Substitutions in a nanobody against a Methanobacteriaceae protein adenylyltransferase

The target was a protein adenylyltransferase from Methanobacteriaceae.

Target sequence: MESITSILNQEKIIFAYLHGSFLKENFRDIDLAIYLEKKLDKKEALHLEFEIESELENAIHFPVDVRILNHSPLSFRYNVFKEGTLLFSKDELTRSDFISLTMVMYHDFNFYRKRYMKEALGLEI

Starting nanobody, numbered sequentially along the chain: QVQLVESGGGSAQPGGSLRLSCAVSGSISDYRSMGWFRQAPGKQRELVARISSDDGFKNYADSVKGRFTISRDNGWNTVYLQSNSLKPEDSAVYYCNVKLRGDGSDRSVRYWGQGTQVTVSS

Co-folded model of the target and the binder:
């Protein structure tokens, strides 16, 4: 954990989460979700994810998956905050605001999805 | 269930070339990346090359840049490593891997092959 936090601290990362879970004894990635100080376009974000993954894998010799939260799908963001573990945060106000926005957006999305399923298709979620 | 089978390993002289192949089989709907790692005796496993499924972005270890090229065949679910200008320090077991896209909830995220030996004469 300290090695992961040390490496992540050098990349202008505001906060990071550990998420996902291991199943039995199979090989599993260490799943990390990070929030960046500045906005990157989609290509830049993907390249940064791969670069950080490579650096971490070389340091800890274990497979790593890195995803940038700033523009991740809503369901991914929600699951990270719901079930993930905070590794560190440099700015709790930014983190709190982003979590709150994610929860509001997710519940608005889920409200309309449930209403559609119930009223249009006769399904109860 | 995903299975990876490497081929193309073997012996080479310094300055020679080998083309490694990795056939991916099984029910895979969505890849995030494919790649090659290697492990020499007495050393830790290291990344060699990785290719993104989205736009084909390639990432190489510094030790192989300009000498190795990763590619894939979309129609056959195969990833390749063209290994040119081989050096004795390239001798290792080369492992193919595939990483799936996950949604962050529960995953078997990465699959590995059994490995193929590359030996470059000193």
């Amino acid at each position: 954990m300290e090695s992961i936090t040390s490496i992540l601290n050098q990349e202008k990362i505001i906060f990071a989460y550990l998420h996902g879970s291991f199943l039995k004894e199979n090989f599993r990635d260490i799943d990390l979700a990070i929030y960046l100080e500045k906005k990157l376009d989609k290509k830049e974000a993907l390249h940064l994810e791969f670069e950080i993954e490579s650096e971490l894998e070389n340091a800890i010799h274990f497979p790593v998956d890195v995803r940038i939260l700033n523009h991740s799908p809503l369901s991914f963001r929600y699951n990270v905050f719901k079930e993930g573990t905070l590794l560190f945060s440099k700015d709790e106000l930014t983190r709190s605001d982003f979590i709150s926005l994610t929860m509001v957006m997710y519940h608005d999305f889920n409200f309309y999805r449930k209403r559609y399923m119930k009223e249009a298709l006769g399904l109860e979620i | 269930q995903v299975q990876l089978v490497e081929s193309g390993g073997g012996s080479a002289q310094p300055g020679g070339s080998l083309r490694l192949s990795c056939a991916v089989s099984g029910s895979i709907s969505d890849y995030r990346s494919m790649g090659w790692f290697r492990q020499a005796p007495g050393k830790q496993r290291e990344l060699v090359a990785r290719i993104s499924s989205d736009d084909g972005f390639k990432n190489y270890a510094d030790s192989v840049k300009g000498r190795f090229t990763i590619s894939r065949d979309n129609g056959w679910n195969t990833v390749y490593l063209q290994s040119n200008s081989l050096k004795p320090e390239d001798s290792a077991v080369y492992y193919c891997n595939v990483k799936l896209r996950g949604d962050g909830s529960d995953r078997s995220v990465r699959y590995w092959g059994q490995g193929t030996q590359v030996t470059v004469s000193s």

All structures and binding outcomes were computed, not measured.

The first variant combined R50Y and R110P. Binder R50 had formed salt bridges with target E53 and E57, and binder R110 with target D29 and E57. Predicted binding was weaker than that of the starting design, which remained the template. No reliable pose emerged, but removing two positive charges from an acidic surface was a plausible cause.

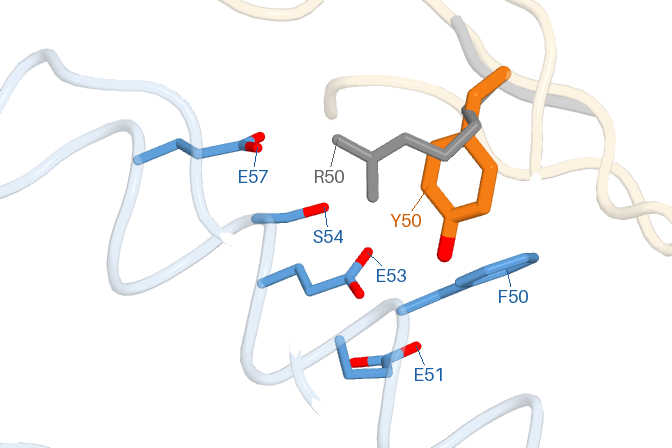
R50Y overlaid on the earlier pose near target F50, E53 and E57, with the old side chain gray, the new one orange and target residues blue. Only one of the repeated predictions is pictured each time, with dashes for its possible hydrogen bonds; the text counts only contacts that most of the models share.

D106Y replaced a CDR3 aspartate that only grazed target S21. The substitution enhanced predicted affinity and entered the template. The tyrosine packed against target G20, F76 and N79, suggesting that this patch suited an aromatic ring better than a small acid.

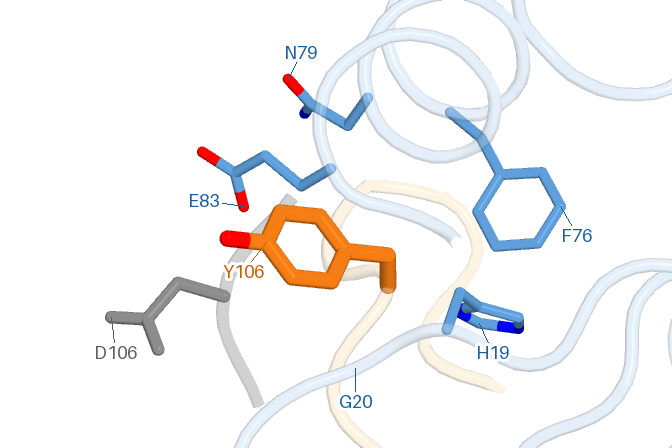
D106Y near target G20, F76 and N79, with the old binder overlaid on the new pose.

R32Y changed a CDR1 arginine that paired with target E49 and E53 but lay near the positive R67. The variant tied with the template on predicted affinity and was not kept. The tyrosine packed against and hydrogen-bonded to target F50 and E53, while binder R101 took over the bridge to E49, perhaps offsetting the loss.

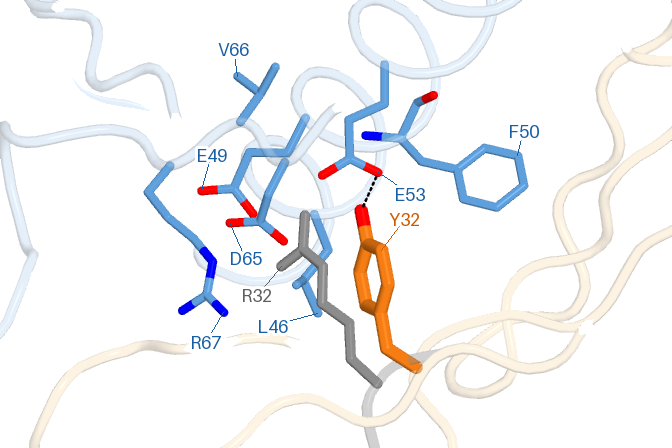
R32Y near target E49, F50, E53 and R67.

K58T altered a CDR2 lysine with no lasting target contact. Modelled binding was on par with the template's, and the lysine stayed. The threonine only brushed target F50, consistent with a peripheral position.

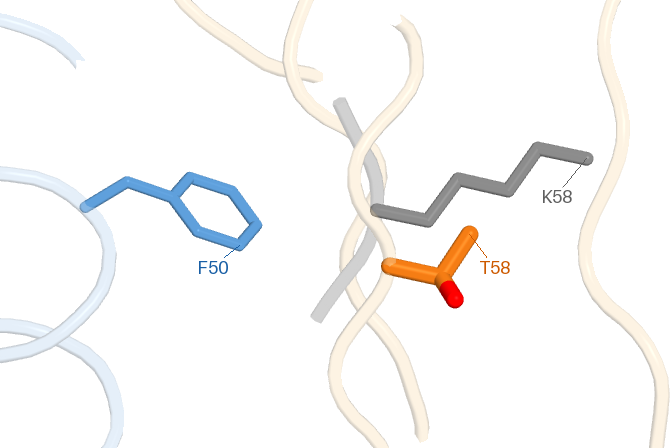
K58T beside target F50.

S33Y, L100I, Y106W and R110V came together. Binder S33 had rested on target F50, L100 had grazed target R67, Y106 had covered the patch at target F76, and R110 had paired with target D29 and E57. The set reduced predicted affinity. The new residues at 33 and 106 still reached F50 and F76, but those at 100 and 110 made no stable contact. Losing the arginine's salt bridges may have contributed.

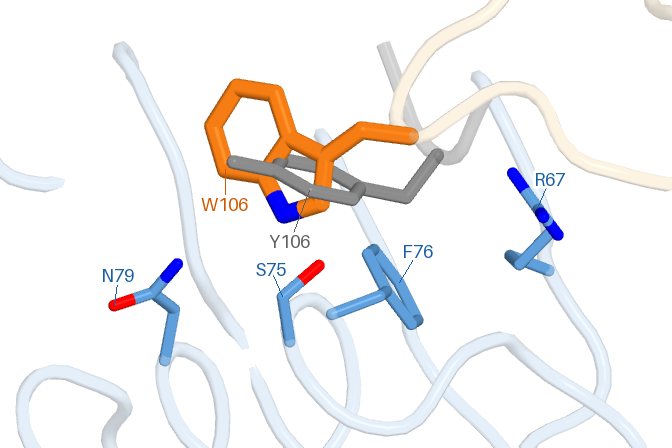
Y106W near target R67, F76 and N79, with the old binder overlaid on the new pose.

The next variant carried F57L, K99L, R101K and G104E. Binder F57 had touched target H47, F50 and E51, K99 had paired with target E53 and D65, the R101 backbone had bonded to target R67, and G104 had lacked a partner. The variant won on predicted affinity and became the template. L57 retained target H47 and F50, L99 lay against target D65, K101 kept the backbone bond, and E104 skimmed target P73 and S75. Framework F37 and E46 gained packing with target F62 and H61, respectively, which may have outweighed the lost salt bridges. No single substitution could be credited.

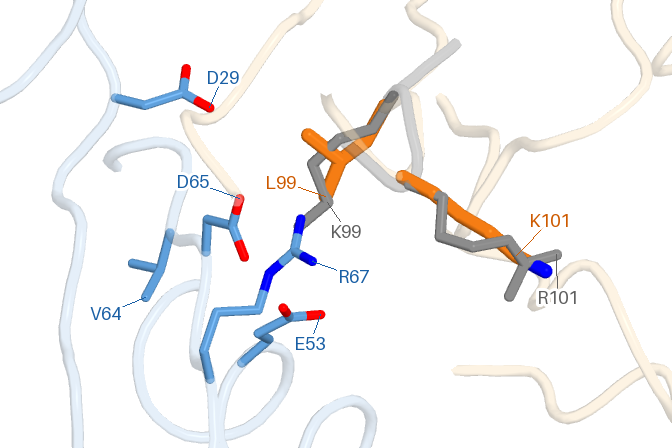
K99L and R101K near target E53, D65 and R67.

R32L, D54E, L99V and Y106W followed. Binder R32 had bridged to target E49, E53 and D65, while D54 had contacted target L46, L99 target D65, and Y106 target R67, P73 and F76. Predicted binding was far weaker than the template's. Without a dependable pose, the loss of the arginine's charge pairs was only one possible explanation.

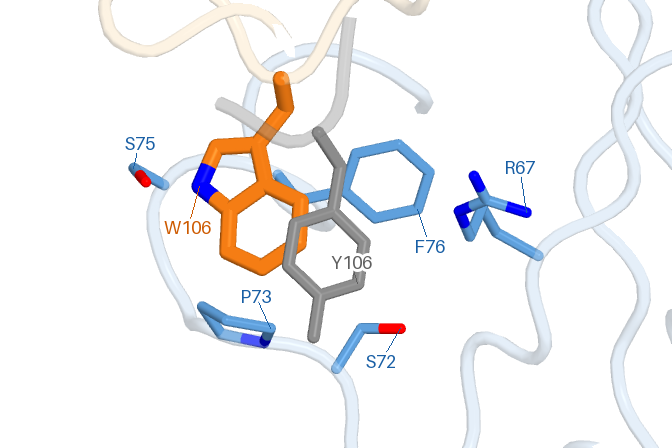
Y106W near target R67, P73 and F76.

Another variant joined I51L, L99P, E104D and S108F. Binder I51 and E104 had made only glancing contacts, L99 had lain against target D65, and S108 had hydrogen-bonded to target D29 and D65. The substitutions greatly reduced predicted affinity, and the binder could not be placed with confidence. Proline may have distorted CDR3, or phenylalanine may have crowded a polar site.

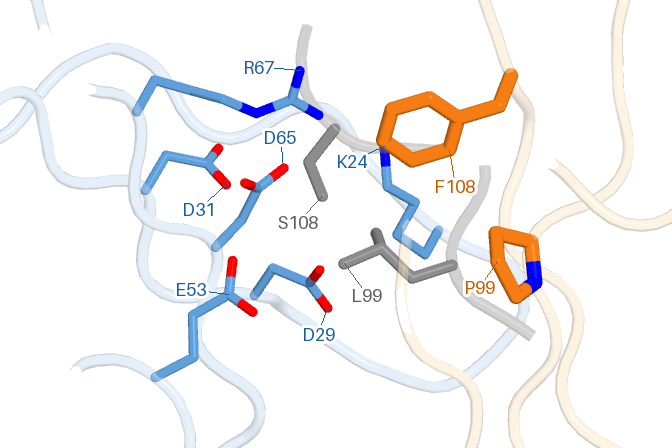
S108F and L99P overlaid on the earlier pose near target D29, E53 and D65.

D54E and G102D changed a CDR2 aspartate touching target L46 and a CDR3 glycine without a steady partner. The variant beat the template on predicted affinity and replaced it. E54 stayed against L46, and the D102 backbone bonded to target R67. Binder R32 lost its bridges to target E53 and D65 but gained packing with L46. A better-positioned CDR3 could explain the gain, although the two effects were not separated.

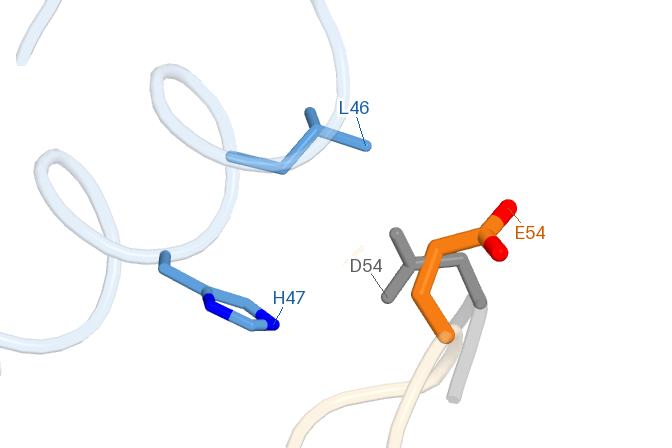
D54E near target L46 and H47.

I28T altered a CDR1 isoleucine with no stable target contact. Computed binding was weaker than the template's. The threonine also lacked a partner, so direct contacts did not explain the result. Binder R32 and S33 changed their contacts, possibly because the isoleucine had supported the loop.

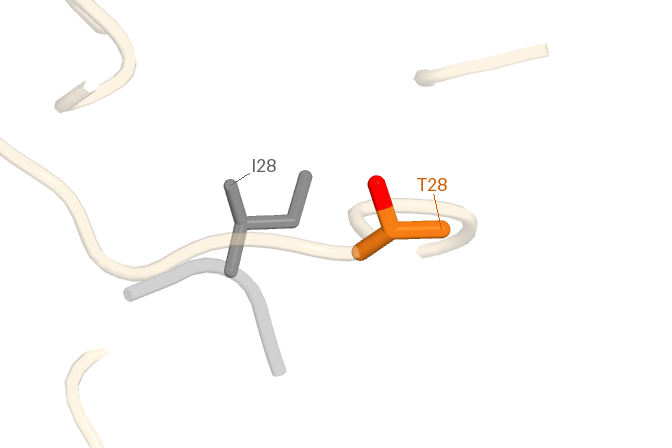
I28T with the old binder overlaid on the new pose and no target residue close enough to show.

N59D, D102S, Y106D and R110K were tested together. Binder N59 had contacted target S54 and N58, D102 target R67, Y106 target R67, S72, P73 and F76, and R110 target D29, E57, P63 and V64. The set sharply reduced predicted affinity and gave no trustworthy pose. Reversing the earlier gain at 106 probably contributed.

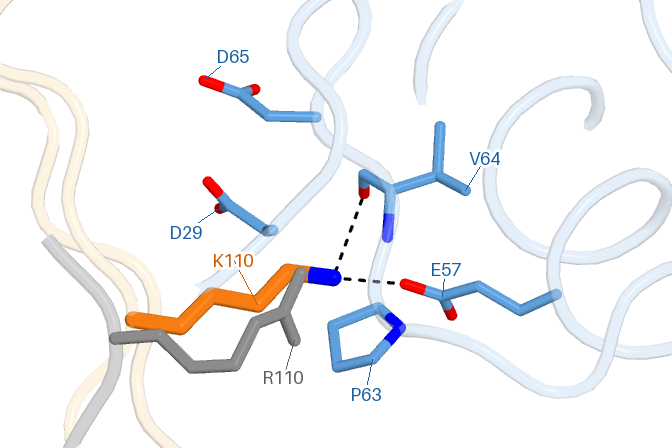
R110K near target D29, E57, P63 and V64.

D55F replaced a CDR2 aspartate that lightly touched target K43 and H47. The variant lost to the template on predicted affinity. The phenylalanine packed against target K42 and K43, but the pose shifted and binder F37 left target H61 and F62. An acid may have suited these lysines better than a bulky ring.

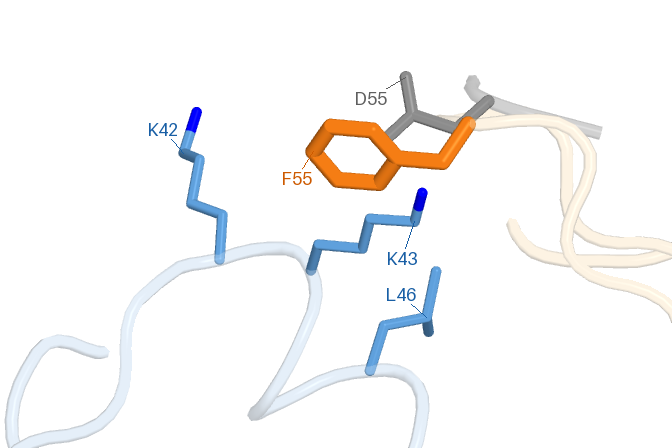
D55F near target K42, K43 and L46, with the old binder overlaid on the new pose.

S52E changed a CDR2 serine resting on target F50. Modelled binding was much weaker than the template's. The glutamate found no lasting partner, and framework contacts with target H61 and F62 were lost. A longer, charged side chain probably fitted poorly beside the F50 ring.

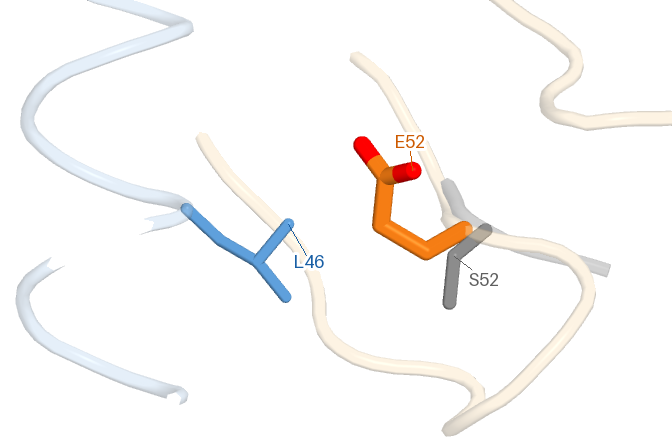
S52E near target L46, with the old binder overlaid on the new pose.

A further variant combined S52D, K101L, D103Y and Y106R. Binder S52 had touched target F50, K101 had paired with target E49, E53 and D65, D103 had paired with target K42, and Y106 had packed around target P73 and F76. Predicted affinity fell steeply. No pose was reliable, but lost salt bridges and an arginine placed near target R67 were both plausible liabilities.

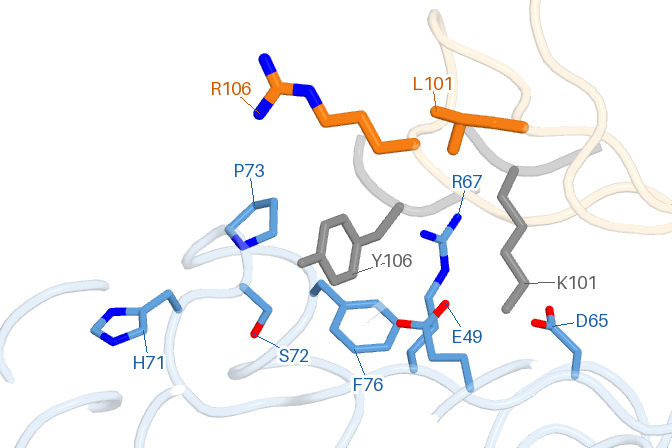
Y106R and K101L overlaid on the earlier pose near target E49, D65, R67 and F76.

L99S replaced a CDR3 leucine that by then only skimmed target D29, E53, V64 and D65. The variant lost heavily to the template on predicted affinity. The serine brushed target D65 and R67, while binder F37 lost target H61 and F62. Leucine's nonpolar bulk may therefore have mattered mainly for holding the loop and framework in place.

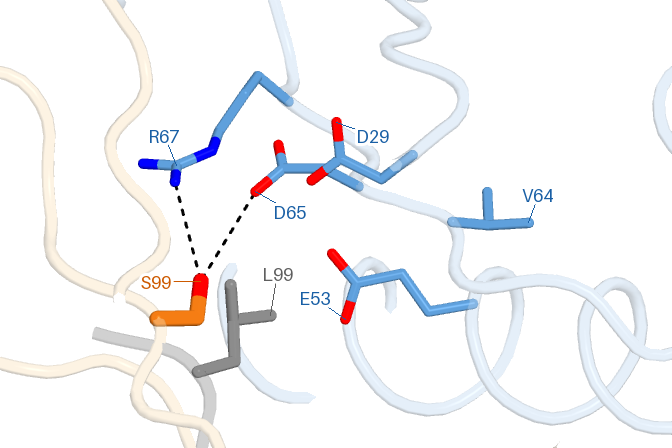
L99S near target D29, E53, V64, D65 and R67.

The best design carried D54E, F57L, K99L, R101K, G102D, G104E and D106Y. It had a confidently modelled interface and was predicted to bind far better than the starting nanobody.

Final sequence: QVQLVESGGGSAQPGGSLRLSCAVSGSISDYRSMGWFRQAPGKQRELVARISSEDGLKNYADSVKGRFTISRDNGWNTVYLQSNSLKPEDSAVYYCNVLLKDDESYRSVRYWGQGTQVTVSS

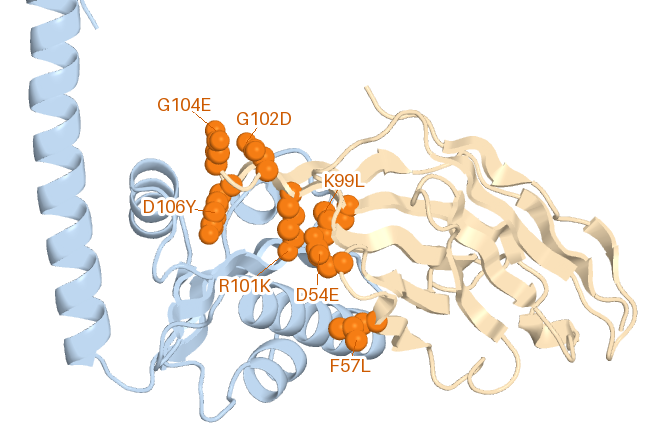
The final complex, with the target pale blue, the binder pale orange and the changed side chains as orange spheres.

Overall, the predictions favored positive side chains at binder positions 50, 101 and 110, facing the acidic target residues D29, E49, E53, E57 and D65. They favored tyrosine at 106 against target P73 and F76, the only gain isolated to one substitution, alongside CDR3 backbone bonds to target R67. Binder S33, S52 and L57 covered target F50, and framework F37 supplied a ring against target H61 and F62. Nonpolar binder I28 and L99 were preferred to smaller polar residues despite making little or no contact. The predictions argued against glutamate at 52, phenylalanine at 55 and, on the evidence of combined substitutions only, replacing binder R50, K101 or R110.